Q: The target is a C-type cytochrome from Cyanophyceae: MVGVPDRALAINVPQGAELFNSNCARCHINGQNLILPDKNLQYDTLQTYQMNSVEAIAHQIRHGKNIMPAFGDQFSPEQLENIATYVLMNAQQGWNAVAQSPSP

The starting antibody Fv is: VH: QVQLKESGPGLVAPSQSLSITCTVSGFSVTDNAFHWVRQPPGKGLEWLGMMWVGGGKNYNSALKSRLSISKDNSKSQVFLKMNSLQTDDTAMYYCASDSPDIIIFPHYWGQGTSVTVSS VL: DIVMTQSPSSLAMSVGQKVTMNCKSSQSLSDGPSSRILLAWYQQKPGQSPKLLIYFASNRASGVPDRFIGSGSGTDFTLTISSVEAEDLADYFCQQRFSSSQTFGGGTKVEIK

Backbone model:
Amino acid sequence: MVGVPDRALAINVPQGAELFNSNCARCHINGQNLILPDKNLQYDTLQTYQMNSVEAIAHQIRHGKNIMPAFGDQFSPEQLENIATYVLMNAQQGWNAVAQSPSP
Amino acid sequence: QVQLKESGPGLVAPSQSLSITCTVSGFSVTDNAFHWVRQPPGKGLEWLGMMWVGGGKNYNSALKSRLSISKDNSKSQVFLKMNSLQTDDTAMYYCASDSPDIIIFPHYWGQGTSVTVSS
Amino acid sequence: DIVMTQSPSSLAMSVGQKVTMNCKSSQSLSDGPSSRILLAWYQQKPGQSPKLLIYFASNRASGVPDRFIGSGSGTDFTLTISSVEAEDLADYFCQQRFSSSQTFGGGTKVEIK
């Protein structure tokens, strides 16, 4: 009998990357904020605003904040978690600028 | 060239729902943000809500419980639904879109469609 | 919600005169010194849809003549028409995009006498 896959199947970071690049990178490329630069996605900024957890990031994507729109109707809870995990992982690695510059 | 054209019911009875369609040509519904704005006769502009690229939404806080914005990419259409209409919802209703630049303000506007709420 | 207050409600000017109108927000429309200022100005000529004139407080939209000048910061903003022309007869509206619920000012009607 094939064993049940571990919890890695509940988190899909490659999907998180795809969703971020197609929906979020217009404003957040390389962990920036092109409209409100002080509200960026760098790890120190996330810590300052208590946004350095998957739960907090997913909550903000779901509900939006100020100019950032709410995506709760567009993404499943699993997709929100995948995007949030992608953001947090990249913030912890300092956002690799070369790897994070998608074409328009 | 970019064109937006609103179409709606014209006359609606109180307590009923409004549905307005914005038909878009000249650029992609999937690649641009869209706004809904209304203007009562002889009065100023009131922002109703928007749909961001990728489907994220914001609504006018006073009207949020009555509003819904959606789109159909295959038909190049954006939709506004507004429930529980009253006579003070009588207005010209506009759809508008941002431009390809990172301009977060309504830039390209439709001609508007007049909606009258009356028994 | 951010309240946007415009003044004056109306004015009349002769061709060639300088027109100044003001827009005041109930709170700042920027966040930090490097922030964009999330304010726009629109022109609406009689019987027409609104037209974007100025975005980010001071940037002219494409095709907008140089006589339209946006300025200000914080909570106080100004639209100036340096030398008004007959085709500038319109209502002018400011708009904030700082909060999730965007709001317009009440408008300034510009008449040409």

A: All structures and effects on binding here are computational predictions, not measurements.

Q: Numbering each chain sequentially, with H: for heavy, L: for light and no prefix for the target, what do L:G32N and L:S100T do?

A: L:Gly32 in CDR-L1 grazes Asp38, and L:Ser100 in CDR-L3 rests against Asn66. Predicted affinity falls sharply. No reliable pose emerges to show why.

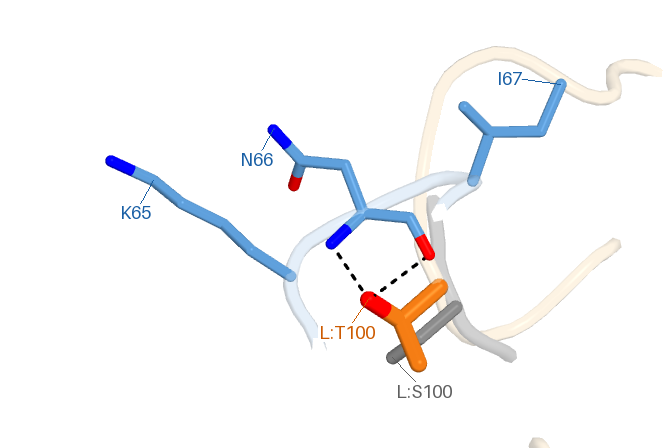
L:S100T is shown near Lys65, Asn66 and Ile67, with the old side chain gray, the new one orange and target residues blue. The close-ups each come from a single predicted structure, whose polar contacts are dashed; the text goes by what most predictions agree on, which may be fewer bonds.

Q: What about H:N58W with L:D31Y?

A: H:Asn58 in CDR-H2 lies against Pro69, and L:Asp31 forms a salt bridge with Lys39. The pair is predicted to be neutral, so the start remains the incumbent. H:Trp58 keeps the Pro69 contact, while L:Tyr31 meets Ile35, Leu36, Asn66 and Ile67, perhaps offsetting the lost salt bridge.

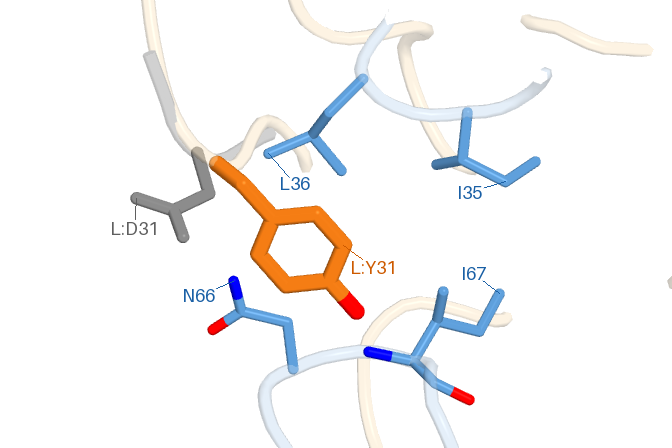
L:D31Y is shown with Ile35, Leu36, Asn66 and Ile67, the old binder overlaid on the new pose.

Q: And H:W52I with L:S100L?

A: H:Trp52 in CDR-H2 covers Pro69 and Phe71, while L:Ser100 meets Asn66. This is expected to be a weaker binder. There is no dependable pose, but isoleucine may cover that hydrophobic patch less well than a broad ring.

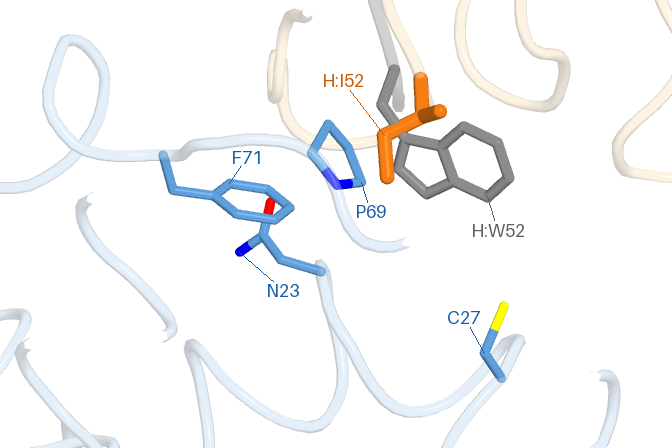
H:W52I is shown with Asn23, Cys27, Pro69 and Phe71.

Q: How do H:I104L and L:S34W fare?

A: H:Ile104 in CDR-H3 sits against Ile35 and Ile67, and L:Ser34 skims Pro37 and Asp38. Predicted affinity decreases. The geometry is uncertain, so either altered branching or added bulk could be responsible.

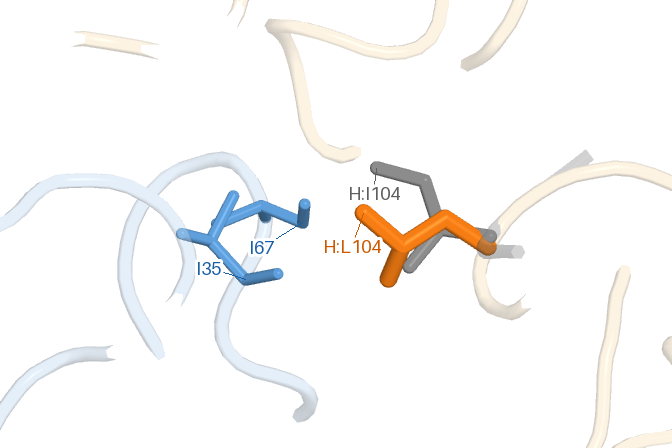
H:I104L appears beside Ile35 and Ile67.

Q: What happens with L:R97V and L:S99T in CDR-L3?

A: L:Arg97 leans on Ile67, and L:Ser99 brushes Asn66. The step is predicted to be harmless, but is not kept. L:Val97 scarcely reaches Ile67, though a new backbone hydrogen bond between L:Phe98 and Ile67 may compensate.

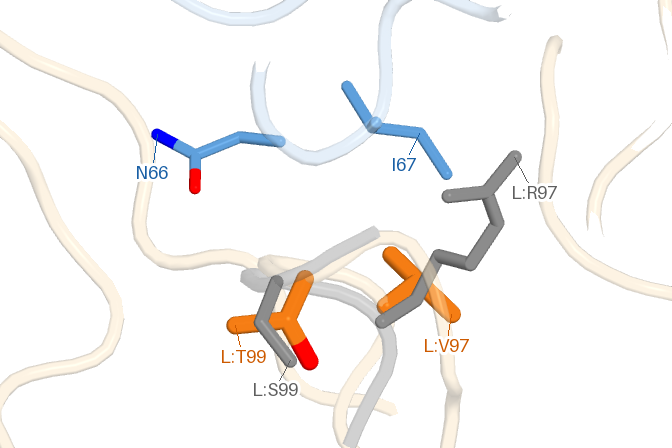
L:R97V and L:S99T appear beside Asn66 and Ile67.

Q: And H:V53I with L:S99L?

A: H:Val53 lightly touches Ser22, Asn23 and Arg26 on a target helix, as L:Ser99 does Asn66. Predicted affinity holds steady, and the incumbent stays. H:Ile53 settles against Arg26 while L:Leu99 remains peripheral, suggesting room for larger side chains but little reward.

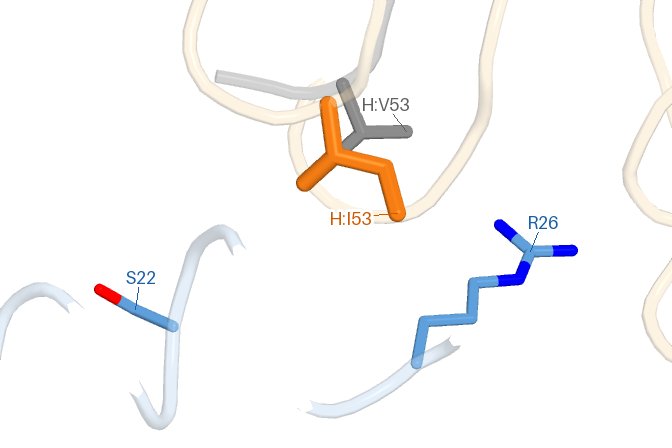
H:V53I is shown with Ser22 and Arg26.

Q: What of H:G54S with L:D31N?

A: H:Gly54 lies just within reach of Asn23, Phe71 and Gln74, and L:Asp31 pairs with Lys39. The step is predicted to be strongly deleterious. No trustworthy pose results; serine may crowd CDR-H2, and asparagine lacks the charge for a salt bridge.

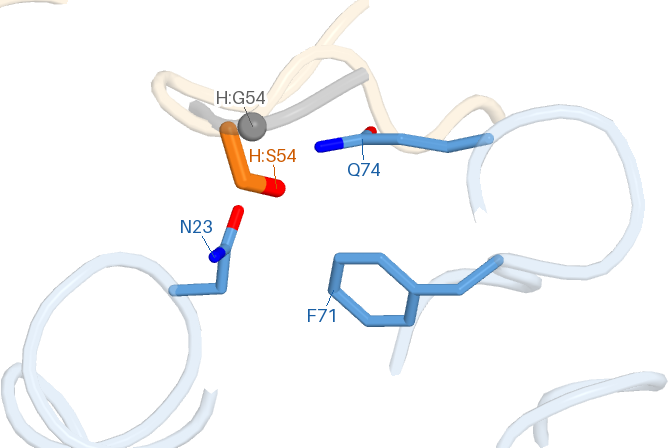
H:G54S is shown with Asn23, Phe71 and Gln74.

Q: What if L:D31N comes with L:S35K instead?

A: Besides the L:Asp31 salt bridge, this involves L:Ser35, which skirts Ile35, Leu36 and Pro37. Predicted affinity falls. The pose is unresolved, but a more positive loop plausibly suits Lys39 poorly.

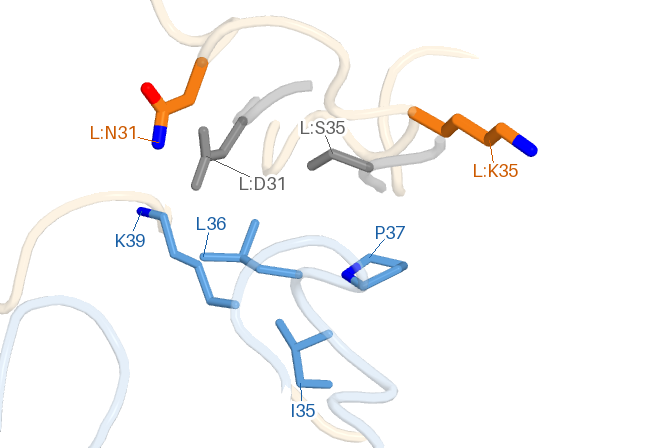
L:D31N and L:S35K appear with Ile35, Leu36, Pro37 and Lys39.

Q: How about H:G54H and L:F98Y?

A: H:Gly54 sits by Asn23, Phe71 and Gln74, and L:Phe98 grazes Leu36, Asn66 and Ile67. A much weaker binder is expected. Without a reliable pose, crowding by histidine is only a guess.

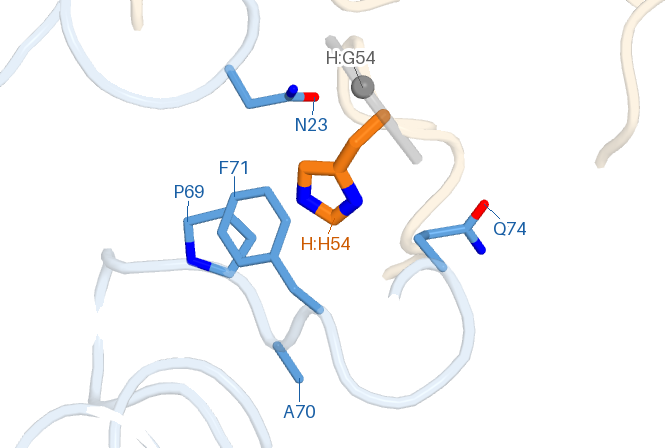
H:G54H is shown with Asn23, Pro69, Ala70, Phe71 and Gln74.

Q: And L:S34Y with L:F98P?

A: Both original residues make only glancing contact, L:Ser34 with Pro37 and Asp38, L:Phe98 with Leu36, Asn66 and Ile67. The pair is predicted to be harmful. Proline might distort CDR-L3, though no firm structure supports this.

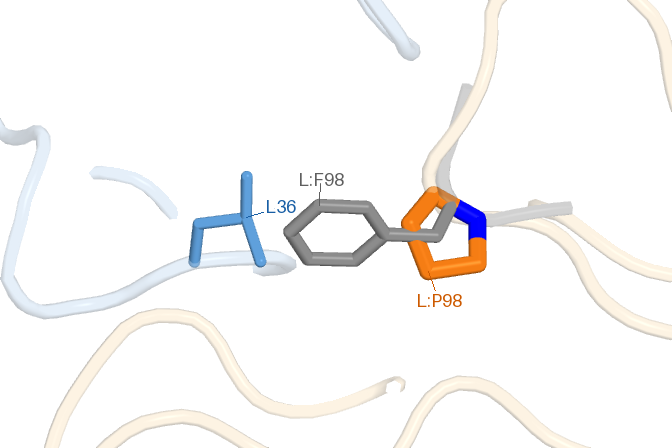
L:F98P appears beside Leu36.

Q: What do H:G55D and H:I102Y do?

A: H:Gly55 hydrogen-bonds to Gln74 through its backbone, while H:Ile102 in CDR-H3 has no lasting target contact. They are predicted to be neutral and are not kept. H:Asp55 only brushes Asn23 and Gln74, and H:Tyr102 stays unengaged. H:Gly56 takes over the Gln74 bond, which may even things out.

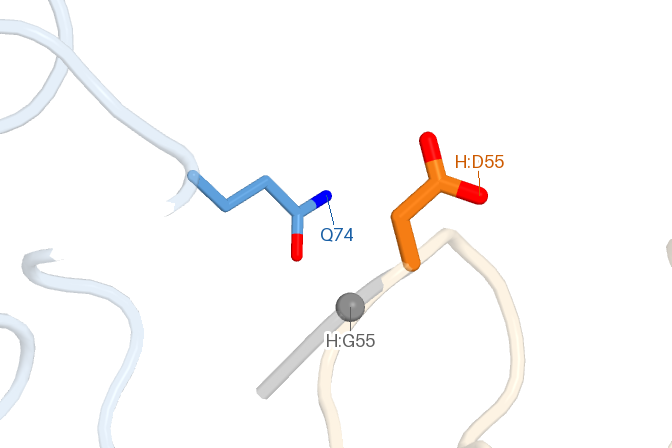
H:G55D appears beside Gln74.

Q: And H:G56W with L:S100Y?

A: H:Gly56 skims Pro69, Ala70, Phe71 and Gln74, and L:Ser100 rests on Asn66. Predicted affinity decreases. No clear pose emerges; either large ring may be hard to accommodate.

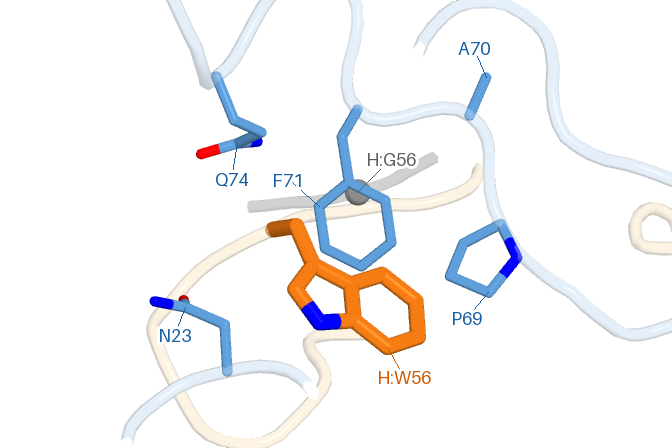
H:G56W is shown with Asn23, Pro69, Ala70, Phe71 and Gln74.

Q: What about H:G55V with H:G56A?

A: These CDR-H2 glycines offer the backbone bond to Gln74 and light contact around Pro69 and Phe71. Predicted affinity rises greatly, making this the incumbent. H:Val55 nestles against Phe71, Gln74 and Phe75, with a backbone hydrogen bond to Asn23, and H:Ala56 meets Pro69 and Phe71. Compact nonpolar side chains probably fill out this hydrophobic patch and may stiffen the loop, though neither substitution can be credited alone.

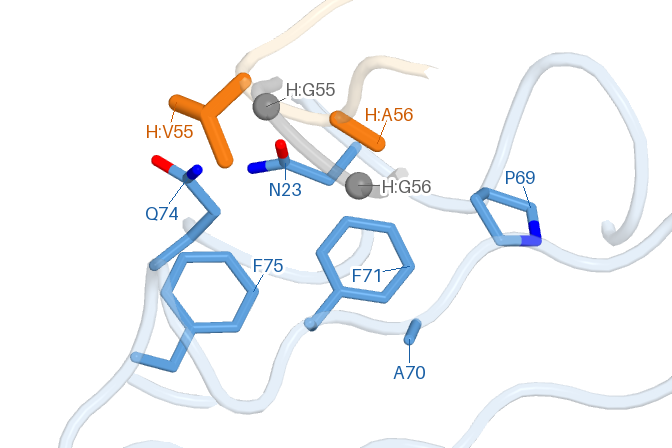
H:G55V and H:G56A appear with Asn23, Pro69, Ala70, Phe71, Gln74 and Phe75.

Q: On that incumbent, how do H:G54P and L:D31L fare?

A: H:Gly54 now grazes Ser22 and Asn23, and L:Asp31 still pairs with Lys39. The step is predicted to be very harmful. The antibody docks differently, with L:Leu31 against Gln32 and H:Pro54 lacking steady contact. A strained loop or the lost charge pair could explain this.

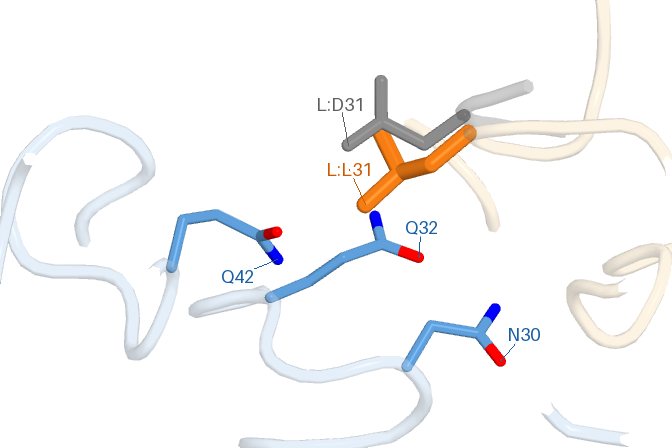
L:D31L is shown with Asn30, Gln32 and Gln42, the old binder overlaid on the new pose.

Q: And L:R97V with L:Q102L?

A: In CDR-L3, L:Arg97 leans on Ile67, while L:Gln102 makes no consistent contact. The pair is predicted to be beneficial and is carried forward. Both new residues lightly touch Ile67, and H:Ile103 gains contact with Leu34. Less polar surroundings may suit Ile67. The earlier neutral step containing L:R97V hints that leucine matters, but the backgrounds differ.

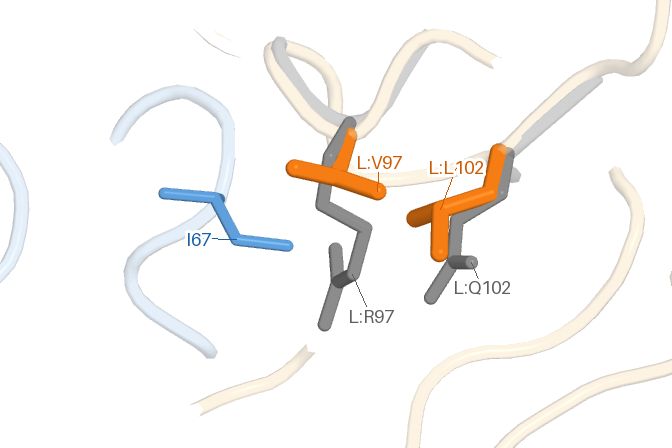
L:R97V and L:Q102L appear beside Ile67.

Q: What of H:W52Y with H:D98E?

A: H:Trp52 now covers Ile67 and Pro69, and H:Asp98 in CDR-H3 forms a salt bridge with Arg26. Predicted affinity increases, and both join the incumbent. H:Tyr52 keeps a ring on Pro69 and hydrogen-bonds to the Ile67 backbone, while H:Glu98 retains the bridge. The new bond or glutamate's longer reach may help.

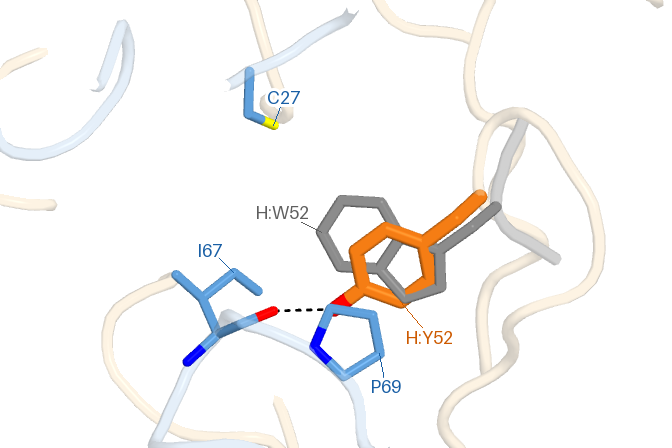
H:W52Y is shown with Cys27, Ile67 and Pro69.

Q: How about H:G54A and H:I103M?

A: H:Gly54 brushes Ser22 and Asn23, and H:Ile103 in CDR-H3 fits against Arg26, Cys27, Leu34 and Ile35. This is expected to be a far weaker binder. H:Ala54 presses on Asn23, H:Val55 loses its bond to that residue, and H:Met103 misses Cys27. Even a methyl may displace CDR-H2, although methionine could share the blame.

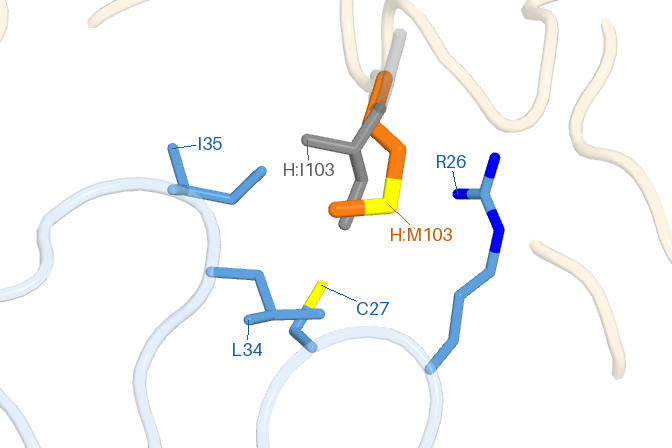
H:I103M is shown with Arg26, Cys27, Leu34 and Ile35.

Q: And H:P100W with L:V97Y?

A: H:Pro100 in CDR-H3 just reaches Arg26, as L:Val97 does Ile67. The step is predicted to be deleterious. H:Trp100 gains a backbone hydrogen bond to Arg26 and L:Tyr97 still only grazes Ile67, while H:Ile103 loses Cys27 and L:Ser34 loses a bond to Asp38. The added bulk may shift neighbouring loops.

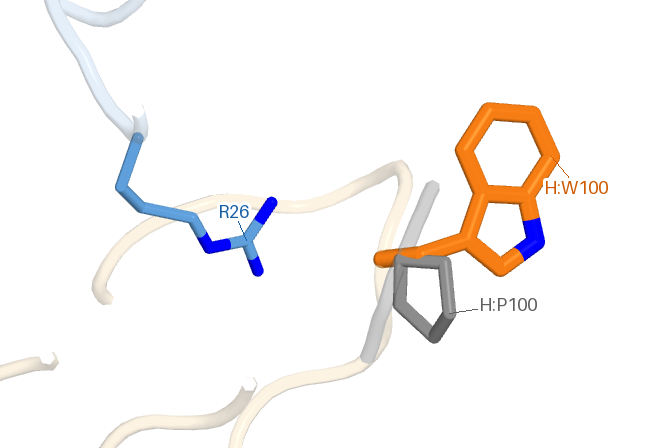
H:P100W appears beside Arg26.

Q: Which design is best overall?

A: The incumbent carrying H:W52Y, H:G55V, H:G56A, H:D98E, L:R97V and L:Q102L has a confidently modelled interface and is expected to be a much stronger binder than the start: VH: QVQLKESGPGLVAPSQSLSITCTVSGFSVTDNAFHWVRQPPGKGLEWLGMMYVGVAKNYNSALKSRLSISKDNSKSQVFLKMNSLQTDDTAMYYCASESPDIIIFPHYWGQGTSVTVSS VL: DIVMTQSPSSLAMSVGQKVTMNCKSSQSLSDGPSSRILLAWYQQKPGQSPKLLIYFASNRASGVPDRFIGSGSGTDFTLTISSVEAEDLADYFCQQVFSSSLTFGGGTKVEIK

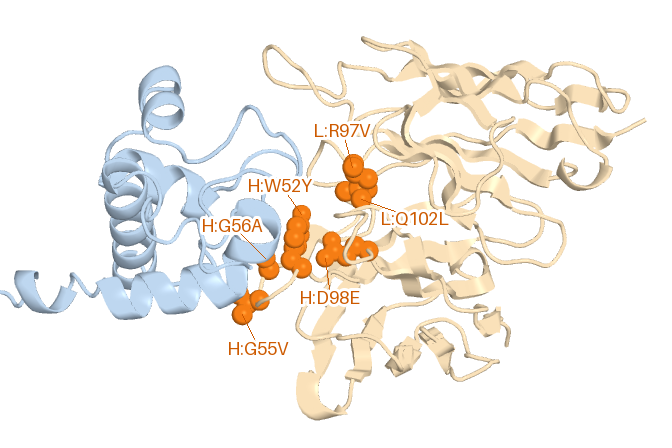
The whole final complex shows the target in pale blue, the binder in pale orange and the substituted side chains as orange spheres.

Q: What does this target want from a binder?

A: The predictions favor compact nonpolar residues, H:Val55 and H:Ala56, on the patch formed by Pro69, Phe71 and Phe75, beside a hydrogen-bonding aromatic, H:Tyr52. Branched hydrophobic H:Ile103, H:Ile104 and L:Leu38 together cover Leu34, Ile35, Leu36 and Ile67, with aliphatic L:Val97 and L:Leu102 nearby. Acidic H:Glu98 and L:Asp31 pair with Arg26 and Lys39 respectively, and the small, polar L:Ser34 bonds to Asp38.

They favor keeping H:Gly54, since every replacement tried accompanies a large predicted loss. They disfavor asparagine or leucine at L:31, although tyrosine appears tolerated, and also tryptophan at H:56, aromatics at L:34 and larger residues at L:100. Because the substitutions all come in pairs, these preferences for single positions remain inferences.